# Shaping an antibody interface against a DUF309 protein

The target is a DUF309 domain-containing protein from Siminovitchia. Its binding site spans several helices and a loop, combining a hydrophobic patch with charged surroundings.

Target sequence: MIYPFSYIQFLCHFHGDRDYFECHEVLEEHWKKSGMERSSIWVGLIQVAASLYHYRRGNMRGAVKLLTRALESLSKKRSELHALGINYSQLMEILQKSLKHMKKSRLYTAIDLPIQDAELLVICKERVRRHGSSWGRLDDVWDEGIVHKHLAKTHEKKTVIQPKQ

Starting antibody Fv: VH: EVQLVESGGGLVQPGRSLRLSCAASGFTFSDYAMHWARQVPGKGLEWVSGISWDEKYTEYADSVKGRFAMSRDNAKNSLYLEMNSLRTEDTALYYCAKDDFDLLEGTDLGLDVWGQGTTVTVSS VL: DIQMTQSPSSLSASVGDRVTITCRASQSISNFLSWYQQKPGKAPKLLINSDNDLGSGVPPWFSGSGSGTDFTLTISSLQPEDFATYYCQQYDSYPWTFGQGTKVEIK

A model of the two together, with the target as the first chain:
Amino acid sequence: MIYPFSYIQFLCHFHGDRDYFECHEVLEEHWKKSGMERSSIWVGLIQVAASLYHYRRGNMRGAVKLLTRALESLSKKRSELHALGINYSQLMEILQKSLKHMKKSRLYTAIDLPIQDAELLVICKERVRRHGSSWGRLDDVWDEGIVHKHLAKTHEKKTVIQPKQ
Amino acid sequence: EVQLVESGGGLVQPGRSLRLSCAASGFTFSDYAMHWARQVPGKGLEWVSGISWDEKYTEYADSVKGRFAMSRDNAKNSLYLEMNSLRTEDTALYYCAKDDFDLLEGTDLGLDVWGQGTTVTVSS
Amino acid sequence: DIQMTQSPSSLSASVGDRVTITCRASQSISNFLSWYQQKPGKAPKLLINSDNDLGSGVPPWFSGSGSGTDFTLTISSLQPEDFATYYCQQYDSYPWTFGQGTKVEIK
């Protein structure tokens, strides 16, 4: 099986350290190199991560908007999701349930994408383990740097800040 | 104030070349894809081309593909359109425009800022 | 190429009128559609997308709706500054394409 490296990185961040900002960064870079089509499967997957990013930050309006867009897009991409080792029916069920929870203003809960390719799972779980995390954590670490990573990255790009070490 | 200022338009003969420039200010130019659009006098708008933030991906309208080349210089906050083998039907007011796609924040307004345009006239 | 067909091509209206402009795509473009306003001698100005997200400085009497192939721009109470030509544009697939325009004139 040959998967884009950016997709493997996305899966590892999504299920490992729950760094949804980095999920968006790695796939967005891939998407830009792949033609920047708005209807691309990469946009749909990015929107899932971006939705969870906002959900964890308490921006319910943004979370609902993004996940609604992702569901609409990904529901049309059964064969492409299958080619990425994702179970389509389980994905739709998981995302619809998450959207329902967001609309009811329930507290953030992490989700796992339904990966059905066992080789992909092994690769991703090993990579997550080597980076010092564990796959599928539900009580993810509330690291202020990860939760608000967009603000830190945006500030770094706009302001020249030299790290001390 | 996001601002785009086009230049380099003029009168040229068919078959000749012209290079348009667009100077950007008021935003982080290197974070955004950029586009060219045109408007023939008395007609509607036509998208011409788009370029990724890192210049590695470009797209063109079929009517200009193979003749026009879009590029950017992120260090100079500048966008370019090299127009070769110009035809009379390329006569138009040419605009540069900023792509407002932010996947993380969920904004997608299409082309949120436009320049005032530069006129290209291709005539014998 | 995705063809965008606007209706009507022109209309006359009075200040305070509710104005509706439609745009139809030749194939599904999901929700990737925006509306632009253009006044004579001026560049196009982004108004709103199909998700009702307003452009910078755009008044609240503009609304946008639709998904798939059929889209609507509504001006709930036409103001004197709203007499202009309006264009829809799809940005789902390259090449991006505009509708032919709808001219809104004062009655």
């Amino acid at each position: 099986m040959i998967y884009p490296f950016s997709y493997i990185q996305f899966l590892c961040h999504f299920h490992g350290d729950r760094d949804y900002f980095e999920c968006h960064e790695v796939l967005e870079e891939h998407w830009k190199k792949s033609g920047m089509e708005r209807s691309s499967i990469w946009v749909g997957l990015i929107q899932v991560a971006a939705s969870l990013y906002h959900y964890r930050r308490g921006n319910m309006r943004g979370a609902v908007k993004l996940l609604t867009r992702a569901l609409e897009s990904l529901s049309k991409k059964r064969s492409e999701l299958h080619a990425l080792g994702i179970n389509y029916s389980q994905l739709m069920e998981i995302l619809q349930k998450s959207l329902k929870h967001m609309k009811k203003s329930r507290l953030y809960t992490a989700i796992d994408l339904p990966i059905q390719d066992a080789e992909l799972l092994v690769i991703c779980k090993e990579r997550v383990r080597r980076h010092g995390s564990s796959w599928g954590r539900l009580d993810d670490v509330w690291d202020e740097g990860i939760v608000h990573k967009h603000l830190a990255k945006t500030h770094e790009k706009k302001t020249v800040i030299q790290p001390k070490q | 104030e996001v601002q785009l200022v086009e230049s380099g338009g003029g009168l040229v003969q068919p078959g000749r070349s012209l290079r348009l420039s667009c100077a950007a200010s008021g935003f982080t130019f290197s974070d955004y894809a950029m586009h060219w659009a045109r408007q023939v006098p008395g007609k509607g708008l036509e998208w011409v081309s788009g370029i990724s933030w890192d210049e590695k991906y470009t797209e063109y309208a079929d009517s200009v593909k193979g003749r026009f080349a879009m590029s950017r210089d992120n260090a100079k906050n500048s966008l370019y359109l090299e127009m070769n083998s110009l035809r009379t039907e390329d006569t138009a007011l040419y605009y540069c425009a900023k792509d407002d796609f932010d996947l993380l924040e969920g904004t997608d307004l299409g082309l949120d800022v436009w320049g005032q345009g530069t006129t290209v006239t291709v005539s014998s | 190429d995705i063809q965008m067909t606007q209706s009507p091509s022109s209309l006359s209206a009075s200040v305070g009128d509710r104005v509706t402009i439609t745009c139809r795509a030749s194939q599904s473009i999901s929700n990737f559609l925006s509306w632009y306003q253009q006044k004579p001698g001026k560049a196009p100005k982004l108004l709103i997308n199909s998700d009702n997200d307003l452009g910078s400085g755009v008044p609240p009497w503009f609304s946008g709706s639709g998904s798939g192939t059929d889209f609507t721009l509504t001006i709930s109470s036409l103001q004197p500054e709203d007499f202009a030509t309006y264009y829809c544009q799809q940005y789902d697939s390259y090449p991006w394409t505009f509708g032919q325009g709808t001219k809104v004139e004062i009655k």

All structures and outcomes here are computed, and none is confirmed by experiment. Numbering is sequential along each chain.

At the start, heavy-chain F101, L103 and L104 in CDR-H3 lie against the helices, while both chains surround R38 in the target's loop. Each variant is built on the current lead, the best design so far.

## The target loop and its neighbors

Heavy-chain G110I + light-chain Y91V alters a glycine that grazes target R38 and a tyrosine that rests against it. In the prediction, this variant looks like a far worse binder than the starting design. No reliable pose emerges. Crowding by isoleucine or loss of the ring could be responsible.

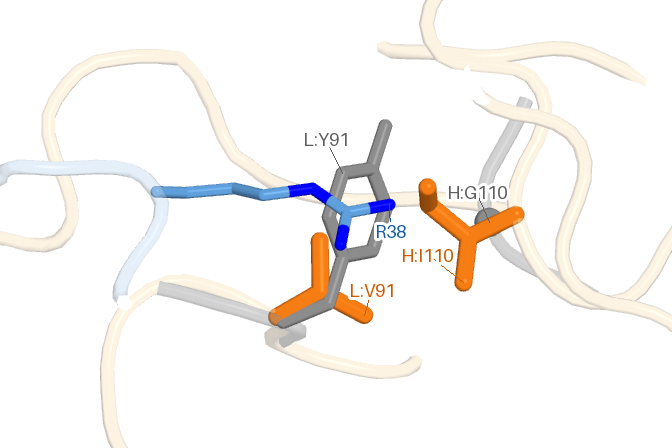
Heavy-chain G110I + light-chain Y91V is laid onto the earlier pose beside target R38, with old side chains gray, new ones orange and target residues blue. In every panel, a dashed line is a polar contact in that particular model; only those that persist from model to model count as bonds in the text.

Heavy-chain Y57D replaces a CDR-H2 ring lying against target G35. On this prediction, the swap would make binding much weaker. Aspartate only brushes target K32, K33, G35 and M36, and is probably too small to cover this surface.

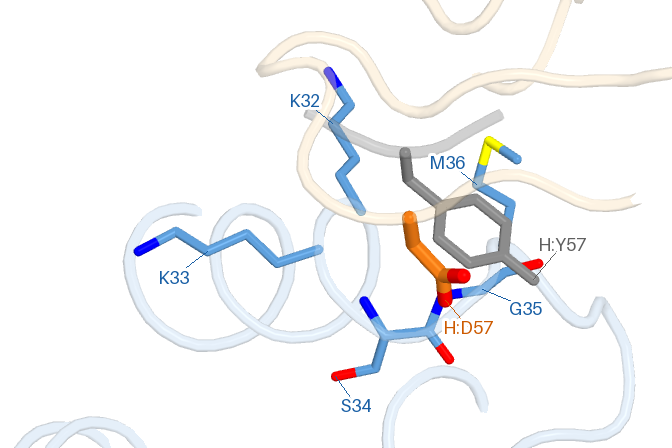
Heavy-chain Y57D is shown with target residues K32 through M36.

Heavy-chain Y57R + light-chain S30T changes the same ring, along with a serine that skims target K76. The variant is predicted to bind far less strongly than the current lead. Arginine hydrogen-bonds to the backbone of target G35 and forms a salt bridge with E37, while threonine still skims K76. Elsewhere, heavy-chain L104 loses its packing against target A50, so the new polar contacts may come at the expense of fit.

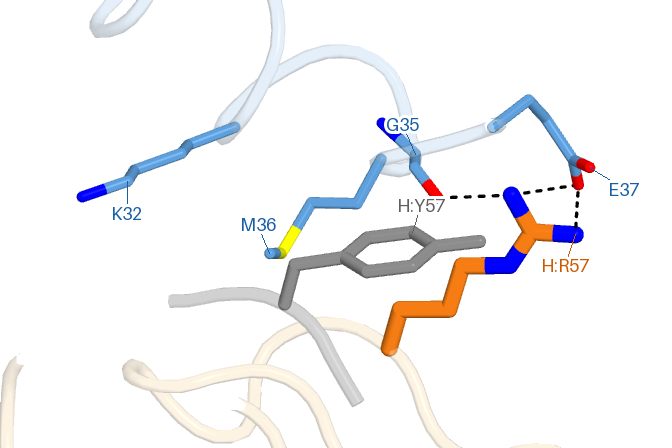
Heavy-chain Y57R is shown with target K32, G35, M36 and E37.

Light-chain F32W+Y94K replaces a phenylalanine touching target R38 and S39 and a tyrosine touching E37. What the pair does, in the model, is leave binding about as it was, and it is not kept. Tryptophan contacts target R38, V43 and R69, while lysine stays against E37 and adds a backbone hydrogen bond. Both swaps may be tolerated, or their effects may cancel.

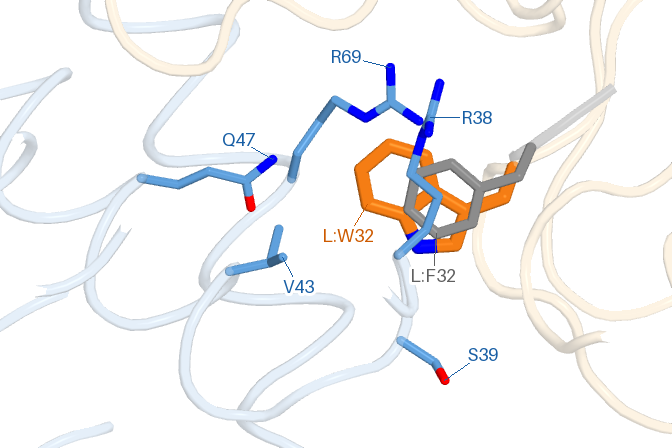
Light-chain F32W is shown with target R38, S39, V43, Q47 and R69.

## The helical pocket and the partners of target R38

Heavy-chain L104F enlarges a leucine nestled among target F21, H24, A50, Y53 and H150, with its backbone hydrogen-bonded to H54. Against the current lead, the variant loses heavily on predicted affinity. Phenylalanine keeps these contacts except H150, and heavy-chain F101 comes away from target V43. The pocket seems to suit leucine better than a bulkier, flat ring.

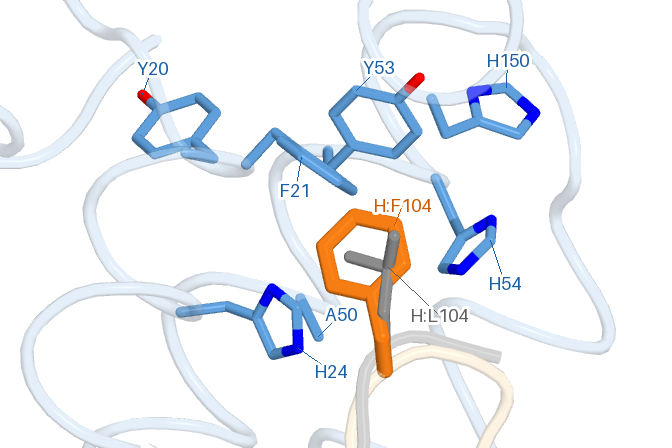
Heavy-chain L104F is shown among target F21, H24, A50, Y53, H54 and H150.

Light-chain Y91E puts an acid in place of the CDR-L3 ring against target R38. Grafting it onto the current lead greatly loosens the modelled grip. Glutamate still touches R38 and even forms a salt bridge with it. A likely explanation is that arginine's flat guanidinium group sits well against an aromatic face, whereas burying a carboxylate means stripping away its water.

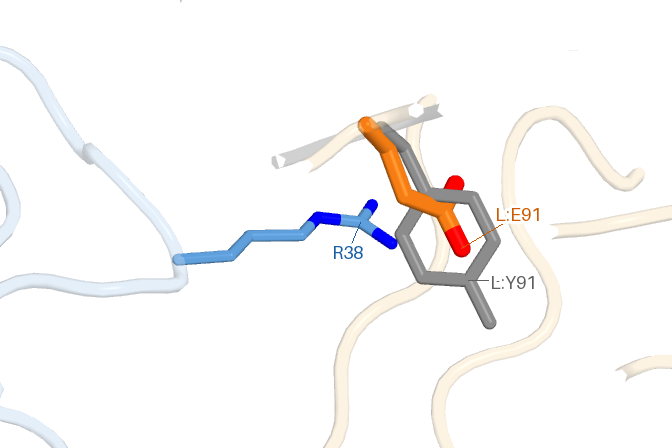
Light-chain Y91E is shown beside target R38.

Heavy-chain D99L removes a CDR-H3 salt bridge to target R38. The variant looks, by computation, like a much worse binder than the current lead. It cannot be placed confidently on the target, plausibly because the enclosed arginine needs a countercharge here that leucine cannot supply.

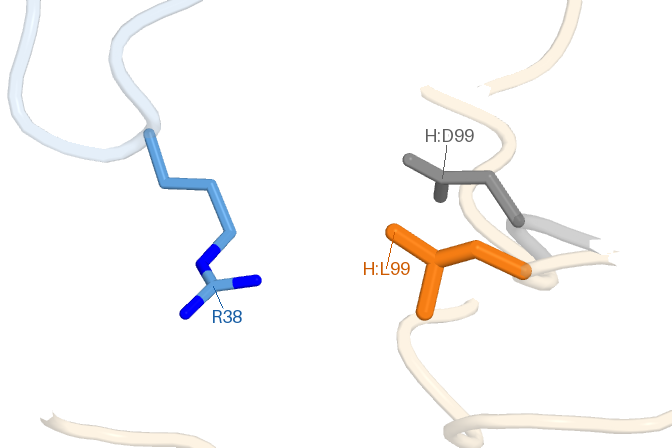
Heavy-chain D99L is shown beside target R38.

Heavy-chain D31S + light-chain Y91W changes a CDR-H1 aspartate that grazes target K32 and K157, and enlarges the ring against R38. On this prediction, the pair would make binding stronger, and the variant becomes the current lead. Serine makes no steady contact, tryptophan lies against R38, and the pose shifts.

Heavy-chain W53 now reaches target E28, and heavy-chain D54 pairs with target K32, though close to the like charge of E29. Heavy-chain S52, Y57 and F101 give up packing against target M36, G35 and V43, respectively. A broader ring may cover R38 better, which fits the valine and glutamate results, but neither swap is tested alone.

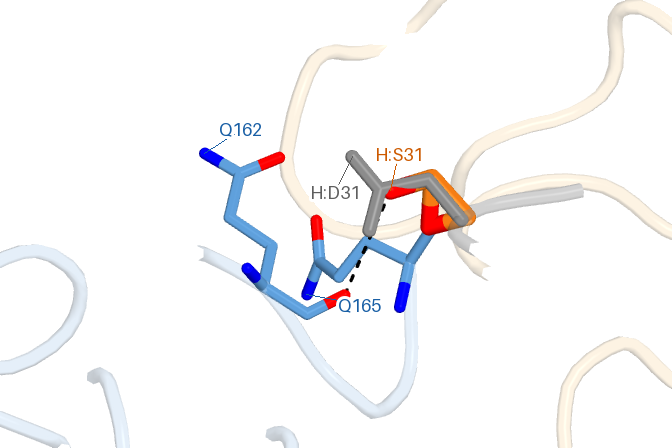
Heavy-chain D31S is shown with target Q162 and Q165, the old binder laid onto the new pose.

## The basic patch and the light-chain loops

Heavy-chain D108Y + light-chain D53E alters two aspartates. In the shifted pose, the first forms salt bridges with target K65 and R69, and the second with R69. The variant is expected to bind far less strongly than the current lead. Tyrosine only grazes R69, and glutamate holds no steady contact despite keeping the charge. Lost charge pairing is the likely cause.

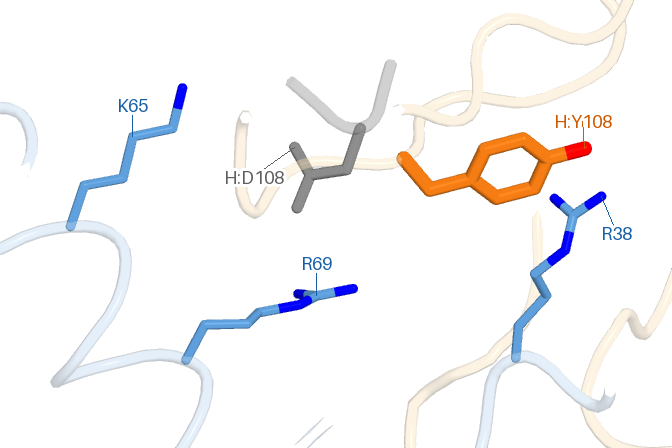
Heavy-chain D108Y is shown with target R38, K65 and R69.

Heavy-chain Y32S + light-chain F32D replaces a CDR-H1 tyrosine with no lasting target contact and the CDR-L1 ring against target R38 and S39. What these swaps do is sharply reduce predicted binding. No dependable pose results. Losing aromatic cover over R38 is a plausible cause, although the tyrosine might also support its own loop.

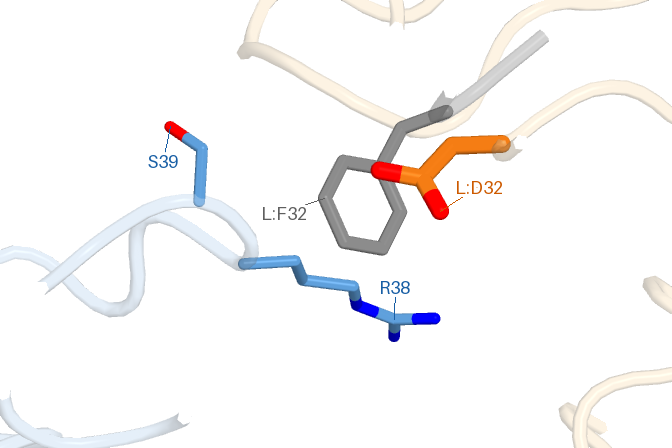
Light-chain F32D is shown with target R38 and S39.

Heavy-chain Y32L + light-chain D92I changes that same tyrosine and a CDR-L3 aspartate that hydrogen-bonds to target S39 and, backbone to backbone, to R38. Against the current lead, the variant loses on computed affinity. Leucine makes no steady contact, and isoleucine rests on S39 without the hydrogen bonds, which suggests that this spot prefers a polar partner.

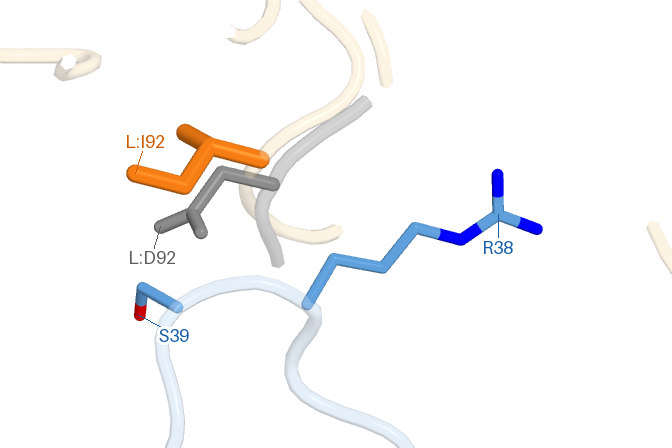
Light-chain D92I is shown with target R38 and S39.

## The CDR-H2 edge, the pocket and the loop rim

Heavy-chain D54N+L104K neutralizes the aspartate near target K32 and E29 and replaces the leucine among F21, H24, A50 and Y53. Grafting the pair onto the current lead is predicted to loosen its grip severely. The model finds no convincing pose. Burying lysine in a largely hydrophobic pocket should be costly, and losing the K32 salt bridge may contribute.

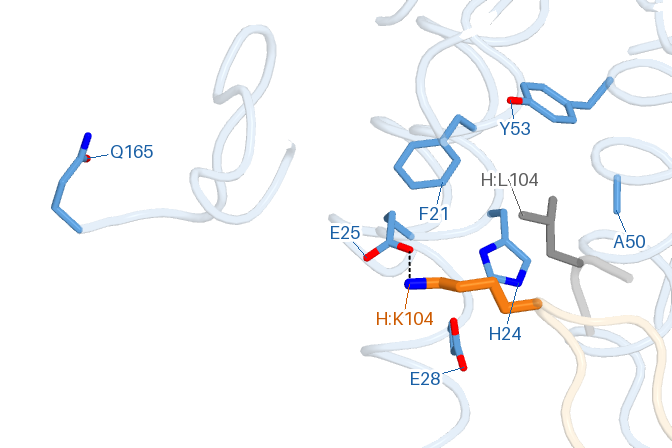
Heavy-chain L104K is shown with target F21, H24, E25, E28, A50 and Y53.

Heavy-chain D54N + light-chain F32Q again removes the charge paired with target K32, this time together with the ring against R38 and S39. The modelled variant looks like a far worse binder than the current lead, and its placement is uncertain. The result fits a need for an aromatic at light-chain position 32, an acid at heavy-chain position 54, or both.

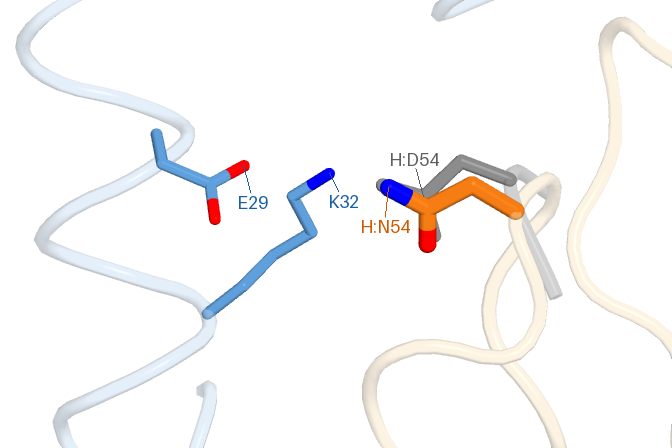
Heavy-chain D54N is laid onto the earlier pose beside target E29 and K32.

Light-chain D92N turns the aspartate hydrogen-bonded to target R38 and S39 into its neutral amide. On this prediction, the swap would make binding stronger, and it joins the current lead. Asparagine keeps the same hydrogen bonds, so the contacts alone do not explain the gain. It may help to shed a negative charge near target E37 while preserving the bonds that isoleucine loses.

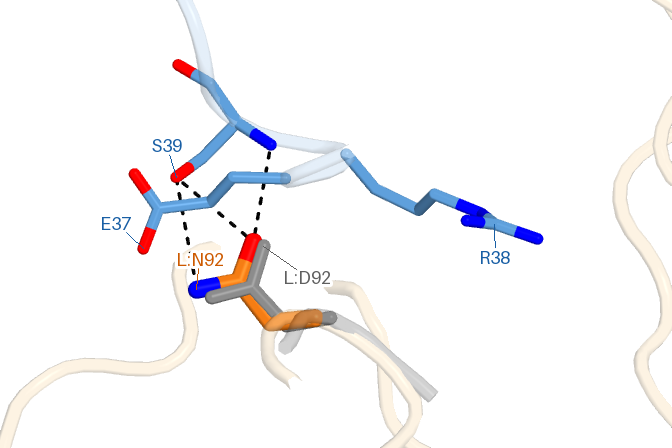
Light-chain D92N is shown with target E37, R38 and S39.

Heavy-chain W53E + light-chain I29V replaces a CDR-H2 tryptophan lying against target E28, W31 and K32, and trims a CDR-L1 isoleucine with no steady target contact. The variant is predicted to bind more strongly than the current lead, and both swaps are kept. Glutamate forms a salt bridge with target K32, though near the like charge of E28, and valine remains out of steady contact. The bridge may outweigh the lost packing, but an indirect effect of valine cannot be excluded.

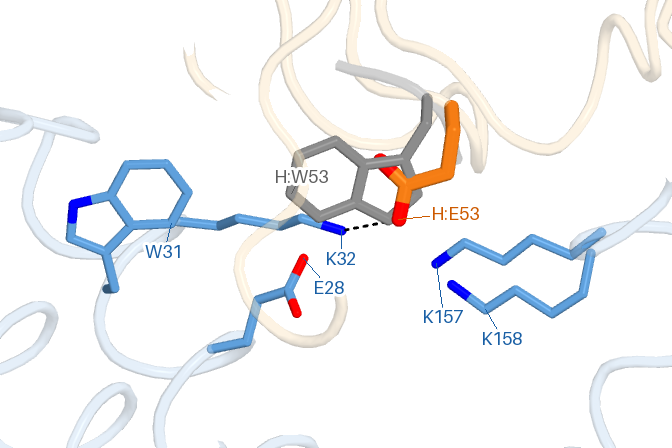
Heavy-chain W53E is shown with target E28, W31, K32, K157 and K158.

## The whole interface

The best design carries heavy-chain D31S+W53E and light-chain I29V+Y91W+D92N. Its interface is confidently modelled, and it is predicted to bind far better than the starting design.

Final sequence: VH: EVQLVESGGGLVQPGRSLRLSCAASGFTFSSYAMHWARQVPGKGLEWVSGISEDEKYTEYADSVKGRFAMSRDNAKNSLYLEMNSLRTEDTALYYCAKDDFDLLEGTDLGLDVWGQGTTVTVSS VL: DIQMTQSPSSLSASVGDRVTITCRASQSVSNFLSWYQQKPGKAPKLLINSDNDLGSGVPPWFSGSGSGTDFTLTISSLQPEDFATYYCQQWNSYPWTFGQGTKVEIK

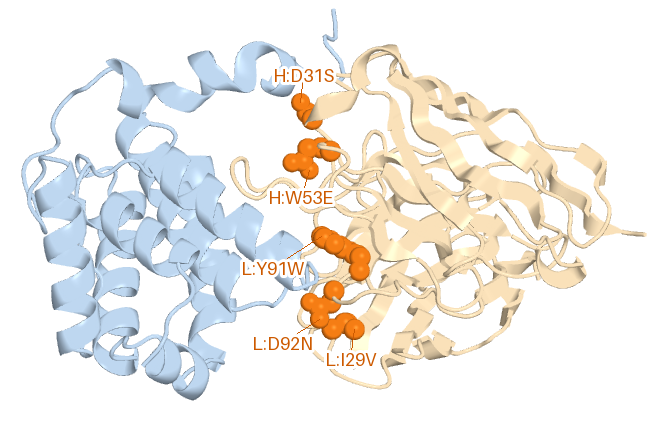
The final complex shows the target in pale blue and the binder in pale orange, with side chains that differ from the start as orange spheres.

The predictions favor enclosing target R38 with an acid at heavy-chain 99 and aromatic rings at light-chain 32 and 91. On the helices, they favor leucine at heavy-chain 104, accompanied by the hydrophobic heavy-chain F101 and L103, which no variant tests. Around this core, they favor acids at heavy-chain 53 and 54 facing target K32, aspartates at heavy-chain 108 and light-chain 53 facing the target's K65 and R69 patch, tyrosine at heavy-chain 57, and asparagine at light-chain 92 beside target S39. Several of these preferences rest on paired swaps and are therefore less certain.

The predictions disfavor extra bulk or charge in the leucine pocket, removal of the acid at heavy-chain 99, and nonaromatic replacements for the light-chain rings around target R38, even where the replacement offers a new salt bridge.